Engineer: How does an antibody grip a surface where acidic and basic side chains lie among small nonpolar patches and aromatic rings? That is the problem posed by this excisionase-family DNA binding domain protein from Rhodomicrobium.

The target is: MAQSTSEEKSPRFKPFFTVNELAARWGMSARHVRREIESGALQAHRFGKSIRIAAESVAIYEATRRT

The starting Fv is: VH: QVQLVQSGAEVKKPGASVKVSCKAFGYTSTNYVIHWVRQAPGQGLEWVGWILLKNGATNYAQKFQGRVTMTRDTSISTAYMELSRLRSDDTAVYYCARNAGKYRLGSALDYWGQGTMVTVSS VL: DIQMTQSPSSVSASVGDRVTIACRASYSIFLYLNWYQQRPGKAPQLLIYAADILQSGVPSRFSGSGSGTDFTLTINSLQPEDFATYYCQQSYGPSLTFGGGTKLEIK

Here is the predicted structure of the unmutated complex.
């Protein structure tokens, strides 16, 4: 398959955070991050059994709360 | 104000391990991240990883995966970085630093320790 | 990792000059670009965060600009205490990376 012959040079895909990484970034609890996802204030995606938050989603969220 | 004070200089042989401490003074929540950044002589800054003091969650740069361990003791407001299987190219000043705040700053580093020189020589 | 490329690697300038230092990211990082000053023998100090916001206590002769991949640090009216090495650093993702640094020498 053509993709398999180029896999050793796989393109880098979008940076993302785990819930724990984002909680650490914000100085907040993992529960706080999960509540922001549940409310729809922060977009996230399920990847298997884990939650991934695209860095772009974090940037949009943080931009709307800029002080 | 927050002040970060690091342990003293270390001289090590290749293959050994080193553990550097970083103690926070002043009004400090345990809900902050401590970053570790190193600088080889005459070279630039290189991020090693971070640890969240509150729960011990870590994130390590890929280069250091499997050789670095970050821990903390919240009772004394101290973070630790241990680097194992030392090589001569691990010779550097190791800094701890703290992120500046909440959302918009992300991981901007506004408080820095004085640095700890680790020399690895055969 | 997001690669950060600084230019020039060094610059000589006179007191009173305007100096600009460039930083380019290998991936669009929005506004998540920080600048640090490191004087010889000292720990780095934060100058600018979020591309263009001055850290408290930083003189107004320092300014930052840019977004996406191309960023600049400008020093208007260079002073003798500005002799230092300057680093950019991205904080867009959970891992951080620094530029290679720009050494500013006073003529």
């Amino acid at each position: 398959m053509a993709q398999s012959t180029s896999e050793e040079k796989s393109p880098r895909f979008k940076p993302f955070f785990t819930v724990n990484e984002l909680a650490a970034r914000w100085g907040m609890s993992a529960r706080h991050v999960r509540r922001e996802i549940e409310s729809g204030a922060l977009q996230a995606h399920r990847f298997g059994k884990s939650i991934r938050i695209a860095a772009e989603s974090v940037a949009i969220y943080e931009a709307t709360r800029r002080t | 104000q927050v002040q970060l004070v690091q342990s003293g200089a270390e001289v090590k042989k290749p293959g050994a391990s080193v553990k550097v401490s970083c103690k926070a003074f002043g009004y400090t929540s345990t809900n902050y991240v401590i970053h570790w950044v190193r600088q080889a002589p005459g070279q630039g800054l290189e991020w090693v990883g971070w640890i969240l003091l509150k729960n011990g969650a870590t994130n390590y740069a890929q280069k250091f995966q499997g050789r670095v361990t970050m821990t903390r003791d919240t009772s004394i407001s101290t973070a630790y970085m241990e680097l194992s299987r030392l090589r001569s190219d691990d010779t550097a000043v190791y800094y701890c630093a703290r992120n500046a705040g909440k959302y918009r700053l992300g991981s901007a580093l506004d408080y820095w320790g004085q640095g700890t020189m680790v020399t690895v020589s055969s | 990792d997001i690669q950060m490329t600084q230019s020039p690697s060094s610059v000589s300038a006179s007191v009173g000059d305007r100096v600009t230092i460039a930083c380019r990211a290998s991936y669009s990082i929005f506004l998540y670009l920080n600048w640090y000053q490191q004087r010889p023998g000292k720990a780095p100090q934060l100058l600018i965060y979020a591309a263009d916001i001055l850290q408290s206590g930083v003189p107004s002769r320092f300014s930052g600009s840019g977004s996406g991949t191309d960023f600049t640090l400008t020093i208007n009216s260079l002073q003798p205490e500005d002799f230092a090495t300057y680093y950019c650093q991205q904080s867009y993702g959970p891992s951080l990376t620094f530029g290679g640094g720009t050494k500013l020498e006073i003529k």

Analyst: A computational model judges predicted interfaces, so structures and binding changes alike are calculated, not measured. Numbering is sequential along each chain. I call antibody residues heavy or light; all others belong to the target.

Engineer: What does heavy N31->D + light Y32->D do, in CDR-H1 and CDR-L1?

Analyst: Predicted affinity decreases sharply from the start. Heavy N31 originally hydrogen-bonds to the G27 backbone, while light Y32 lies against A59 and E62 and hydrogen-bonds to E62. The mutant cannot be placed reliably. An aspartate near E62 may be repelled, but either mutation could be responsible.

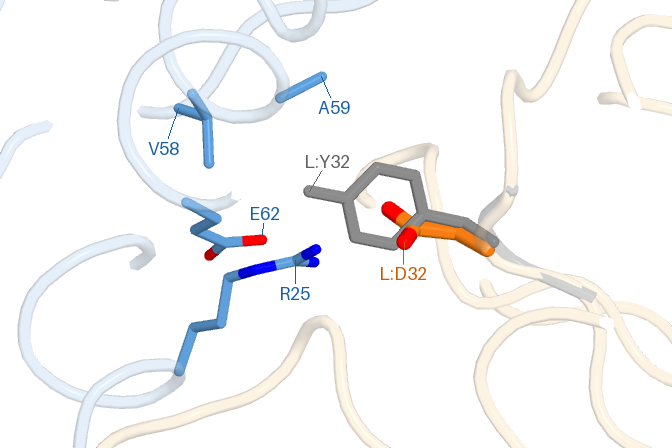
Light Y32->D is overlaid on the earlier pose near R25, A59 and E62, with the old side chain gray, the new one orange and target residues blue. In every panel, a dashed line is a polar contact in that particular model; the discussion ignores those that don't recur across predictions.

Engineer: And heavy V33->Y + light P94->L, in CDR-H1 and CDR-L3?

Analyst: This mutant is far less likely to bind, by the model. In the start, heavy V33 touches A24, and light P94 fits against F16, F17 and E21. Larger side chains may crowd these spots, though there is no dependable pose to confirm it.

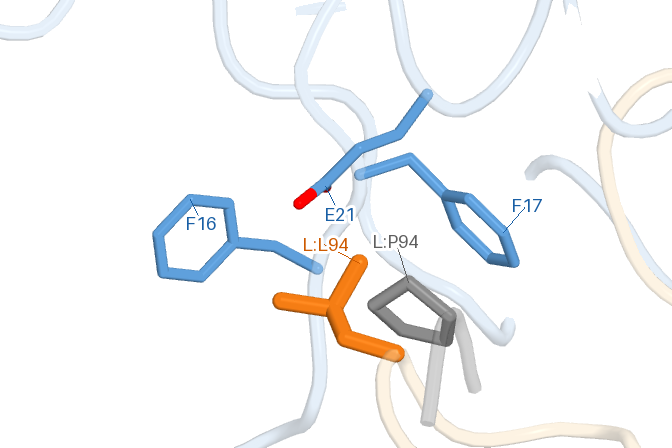
Light P94->L is overlaid on the earlier pose beside F16, F17 and E21.

Engineer: What about light Y32->F + light S91->Y?

Analyst: A large predicted loss, so the start remains the best design so far. Phenylalanine lacks the hydroxyl that bonds to E62. Light S91 bonds to R25 through its backbone, which a bulky tyrosine might displace. Both explanations are inferences, since the mutant's placement is uncertain.

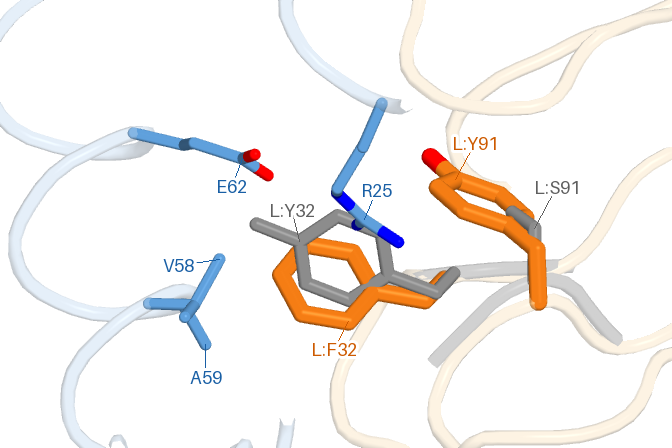
Light Y32->F + light S91->Y is overlaid on the earlier pose near R25, A59 and E62.

Engineer: In CDR-H3, how does heavy Y103->R + heavy S107->V fare?

Analyst: It is a better predicted binder, and both mutations carry forward. Heavy Y103 had rested against W26, Y61, E62 and R65, yet the arginine holds no stable contact, nor does either residue at heavy 107. The pose shifts: heavy N59 gains a hydrogen bond to E21, heavy R104 meets E62 and light Y27 meets K14, while heavy L52 leaves A24. The benefit may come from this rearrangement, and neither mutation can be credited alone.

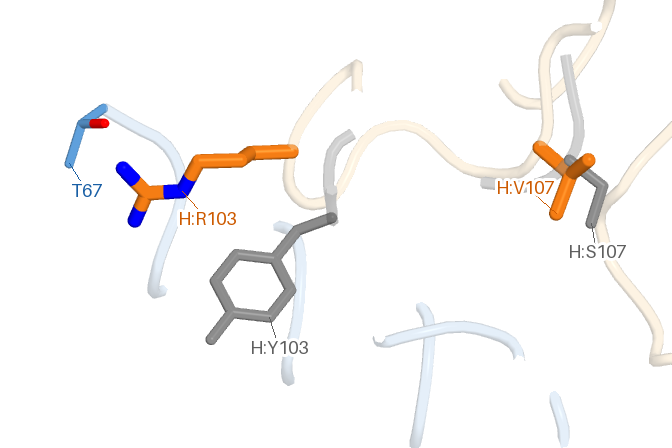
Heavy Y103->R + heavy S107->V is shown near T67, with the old binder overlaid on the new pose.

Engineer: What happens with heavy N59->R + light S91->D, in CDR-H2 and CDR-L3?

Analyst: Predicted affinity increases, making this the best design so far. At heavy 59, the hydrogen bond to E21 becomes a salt bridge. Light D91 keeps the backbone bond to R25 and brings a plausibly helpful negative charge nearby. Heavy L52, L105 and V107 pick up A24, E62 and R25 respectively, while heavy R104 leaves E62 and light L31 leaves R66. Both new charges complement the target, but their effects are not separated.

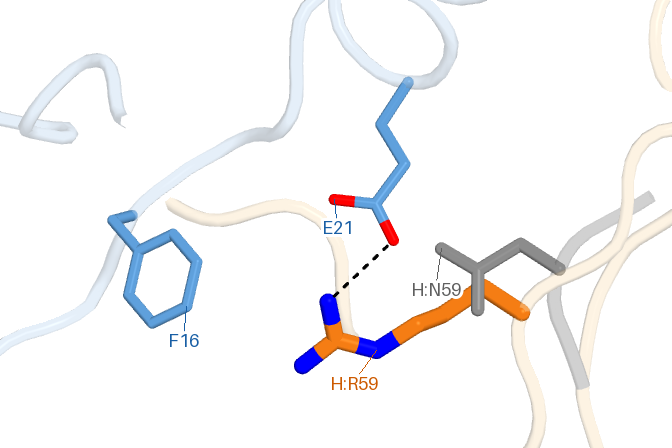
Heavy N59->R is shown with F16 and E21.

Engineer: And heavy N31->S alone?

Analyst: Predicted affinity is essentially unchanged, so asparagine stays. Serine gives up the hydrogen bond to the G27 backbone and only grazes that residue, suggesting the bond contributes little.

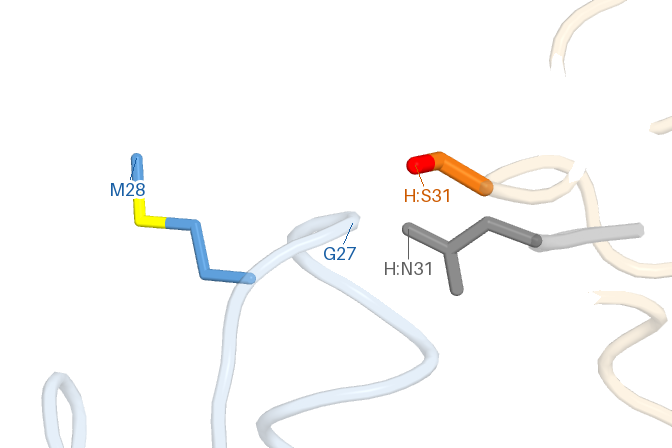
Heavy N31->S is shown beside G27 and M28.

Engineer: What of heavy R104->E + light G93->W, in each chain's third CDR?

Analyst: The pair is computed to be strongly unfavorable. Heavy R104 has no persistent partner here, whereas the glutamate reaches R66. Light G93 only brushes F17, R25 and A55, while tryptophan lies against P15 and F17. Added contacts do not explain the loss; perhaps the light loop needs glycine's small size or flexibility.

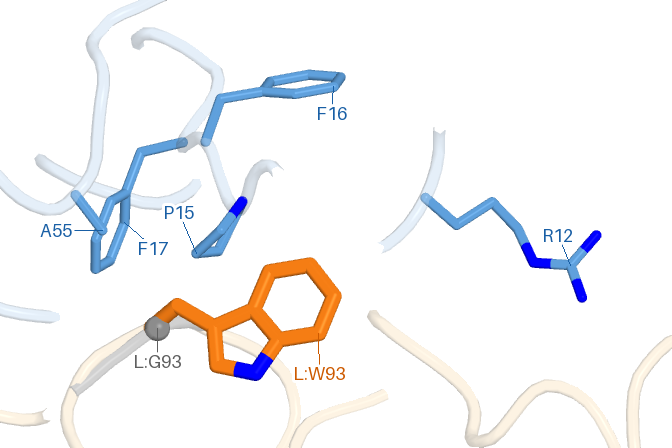
Light G93->W is shown among P15, F16, F17 and A55.

Engineer: How does light Y92->H compare, in CDR-L3?

Analyst: It is a much poorer predicted binder. Tyrosine spans P15 and A55 and hydrogen-bonds to the E56 backbone. Histidine retains only A55, and light Y32 also loses its packing against E62. The smaller, more polar ring probably covers this patch poorly.

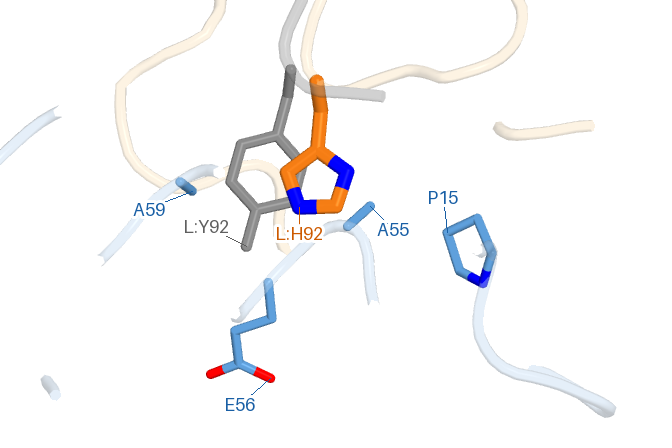
Light Y92->H is shown with P15, A55, E56 and A59.

Engineer: And light F30->M + light Y92->W?

Analyst: Predicted affinity decreases. In CDR-L1, light 30 trades A63 for A59. The tryptophan covers P15, A55, E56 and A59 but lacks tyrosine's hydrogen bond. Packing also disappears between heavy V107 and R25, and between light Y32 and E62. The larger ring may unsettle its neighbours, though methionine could share the blame.

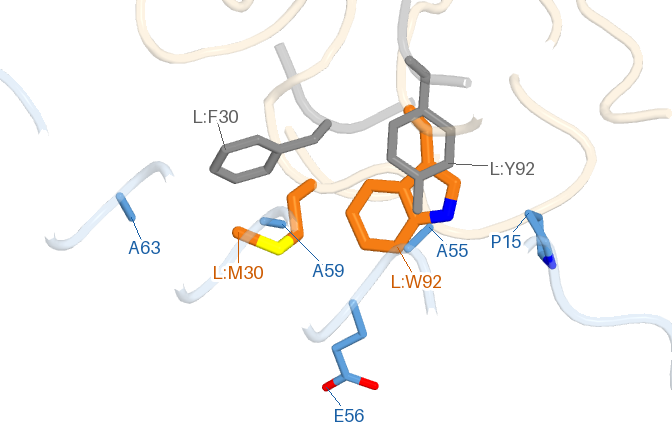
Light F30->M + light Y92->W is shown near P15, A55, E56, A59 and A63.

Engineer: What does light I53->L + light Y92->F give?

Analyst: No appreciable predicted change, and neither is kept. In CDR-L2, light 53 loses a faint contact with R66. Phenylalanine covers P15, A55 and E56 without the hydrogen bond, while light Y27 now touches and hydrogen-bonds to E56, and heavy V107 leaves R25. A six-membered ring at light 92 may matter more than its hydroxyl, although light Y27 could be compensating.

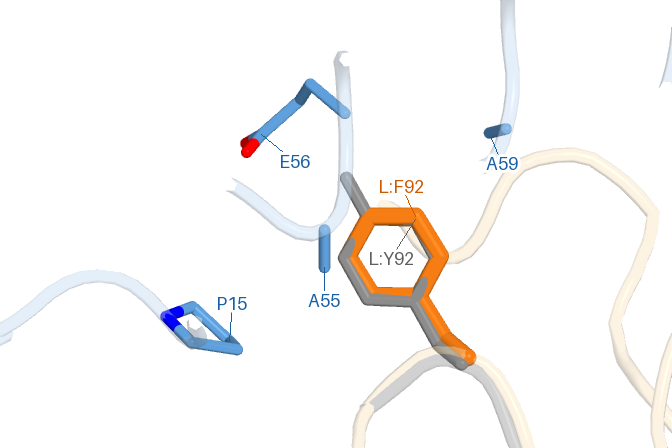
Light Y92->F is shown with P15, A55, E56 and A59.

Engineer: How about heavy R59->P + light Y27->S?

Analyst: By the model, binding becomes far less likely. Proline still touches E21 but cannot form the salt bridge, and it may distort the heavy backbone. In CDR-L1, light Y27 lies along F13, K14 and P15, whereas serine scarcely reaches F13. Either change could account for the loss.

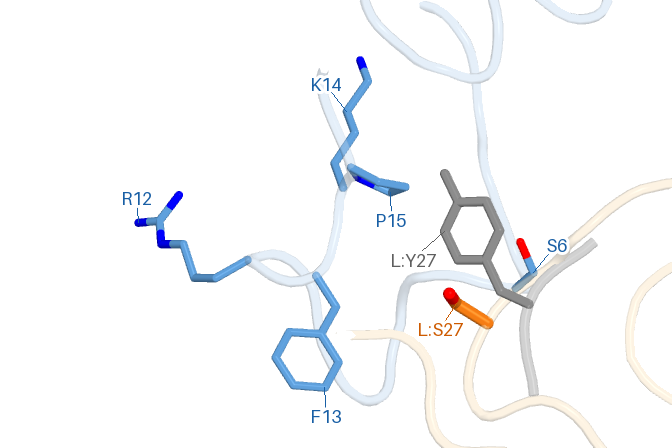
Light Y27->S is shown near F13, K14 and P15.

Engineer: And light F30->Q + light I53->D?

Analyst: The pair is computed to be roughly neutral and is not retained. Light 30 exchanges packing against A63 for glancing contacts with E56 and A59, and light 53 loses its marginal touch on R66. Heavy V107 leaves R25, and light P94 leaves E21. Both mutated positions appear to tolerate polar residues.

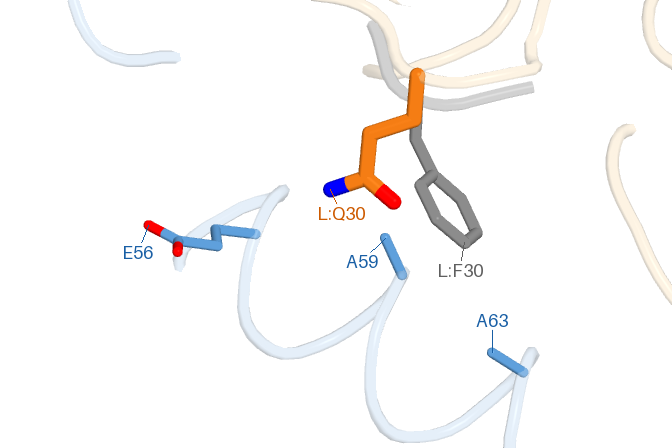
Light F30->Q is shown with E56, A59 and A63.

Engineer: What does heavy R104->W do?

Analyst: It brings a predicted gain and becomes the best design so far. Where arginine has no lasting contact, tryptophan settles against W26, M28, Y61, E62 and R65, and its backbone hydrogen-bonds to R66. Light L31 now touches R66 and light Y32 hydrogen-bonds to it, while heavy L105 leaves E62. The broad indole probably suits these aromatic rings, the methionine and the nonpolar stems of the charged residues. This is largely the patch that heavy Y103 covers in the start.

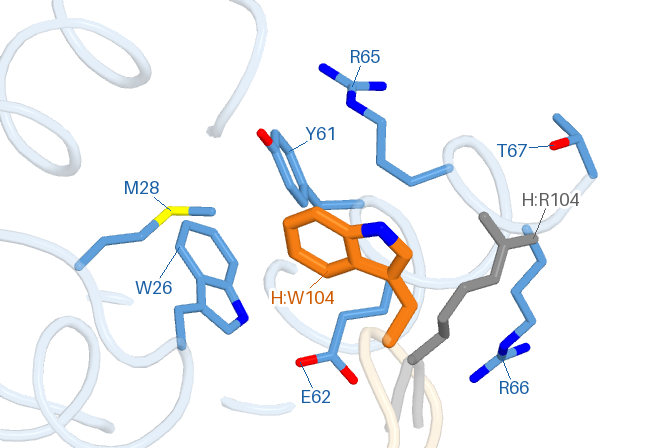
Heavy R104->W is shown among W26, M28, Y61, E62, R65 and R66.

Engineer: From there, what about heavy W104->I + light Y92->W?

Analyst: Predicted affinity decreases steeply. Isoleucine touches only R66, abandoning the aromatic patch. Light W92 adds A59 but loses the bond to the E56 backbone. Light F30 leaves E56 and A59 and light L31 leaves R66, although heavy L105 regains E62. Removing the heavy tryptophan is a likely cause, but the light mutation may contribute.

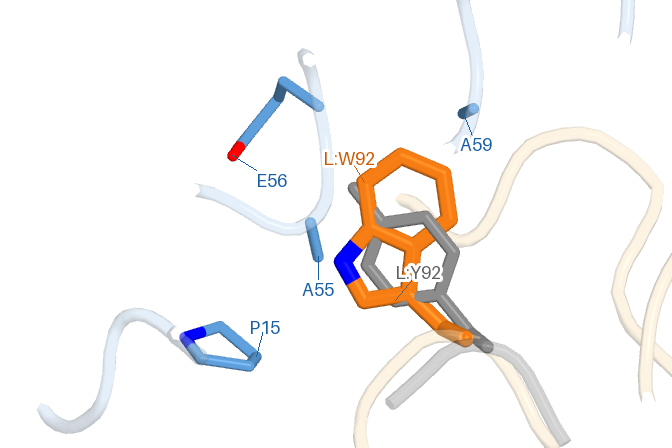
Light Y92->W is shown beside P15, A55, E56 and A59.

Engineer: And the reversion heavy R59->N?

Analyst: It is a comparable predicted binder, so arginine stays. The salt bridge with E21 becomes a hydrogen bond again. In this background, at least, a positive charge seems unnecessary.

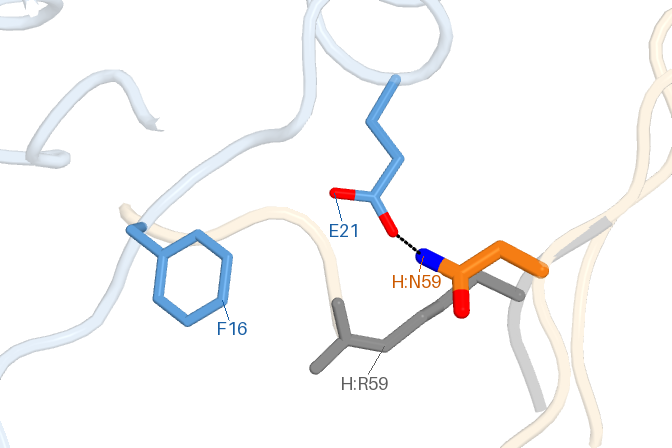
Heavy R59->N is shown with F16 and E21.

Engineer: How does heavy R59->K + heavy L105->F fare?

Analyst: Predicted affinity holds level, and neither carries forward. Lysine lies against E21 and preserves the salt bridge, while phenylalanine meets R66 as leucine does. Light Y32 loses its packing against E62, but both replacements seem to do their predecessors' jobs.

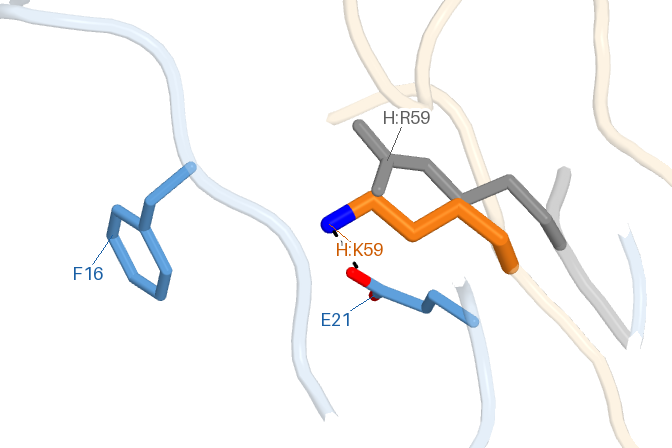
Heavy R59->K is shown beside F16 and E21.

Engineer: What about heavy V33->Q + heavy R59->S?

Analyst: The mutant is about as likely to bind, by the model, and is not adopted. Glutamine keeps valine's contact with A24, serine replaces the E21 salt bridge with a hydrogen bond, and heavy R103 gains packing against M28. E21 apparently accepts varied polar partners.

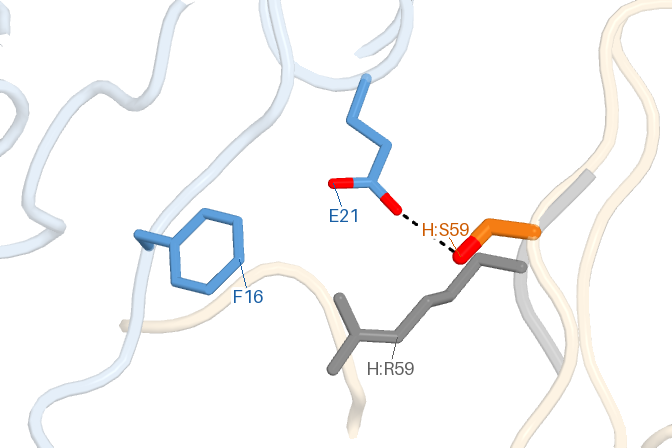
Heavy R59->S is shown near F16 and E21.

Engineer: And heavy R103->K + heavy L105->F?

Analyst: Neither a predicted gain nor a loss, so the best design so far stands. Lysine, like arginine, only skims W26 and M28, and heavy 105 keeps its contact with R66. Similar chemistry appears to preserve the interface.

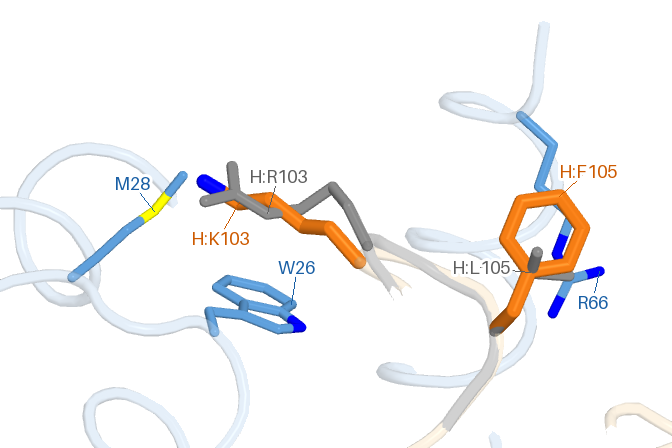
Heavy R103->K + heavy L105->F is shown with W26, M28 and R66.

Engineer: Which design ranks highest overall?

Analyst: The one carrying heavy N59->R + heavy Y103->R + heavy R104->W + heavy S107->V + light S91->D. It is a far better predicted binder than the start, with a confidently modelled interface.

Its sequence is: VH: QVQLVQSGAEVKKPGASVKVSCKAFGYTSTNYVIHWVRQAPGQGLEWVGWILLKNGATRYAQKFQGRVTMTRDTSISTAYMELSRLRSDDTAVYYCARNAGKRWLGVALDYWGQGTMVTVSS VL: DIQMTQSPSSVSASVGDRVTIACRASYSIFLYLNWYQQRPGKAPQLLIYAADILQSGVPSRFSGSGSGTDFTLTINSLQPEDFATYYCQQDYGPSLTFGGGTKLEIK

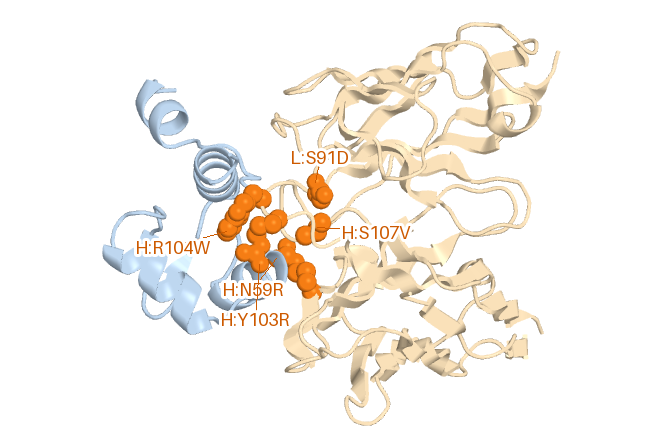
The whole final complex shows the target in pale blue and the binder in pale orange, with side chains that differ from the start as orange spheres.

Engineer: So what does this target want from a binder?

Analyst: The predictions favor two aromatic anchors, each supported by a single mutation: tryptophan at heavy 104 against W26, M28, Y61, E62 and R65, and tyrosine at light 92 across P15, A55 and E56, where phenylalanine also appears acceptable. Heavy 59 suits a hydrogen-bond donor for E21, charged or neutral, and heavy 105 accepts leucine or phenylalanine against R66. Heavy R103, heavy V107 and light D91 are favored only as members of pairs. Heavy 31, light 30 and light 53 look more forgiving.

The predictions argue against histidine at light 92. On the less certain evidence of paired mutations, they also favor keeping light Y27 by P15, light Y32 by E62, and compact residues at light 91, 93 and 94, while avoiding tryptophan at light 92, proline at heavy 59 and isoleucine at heavy 104.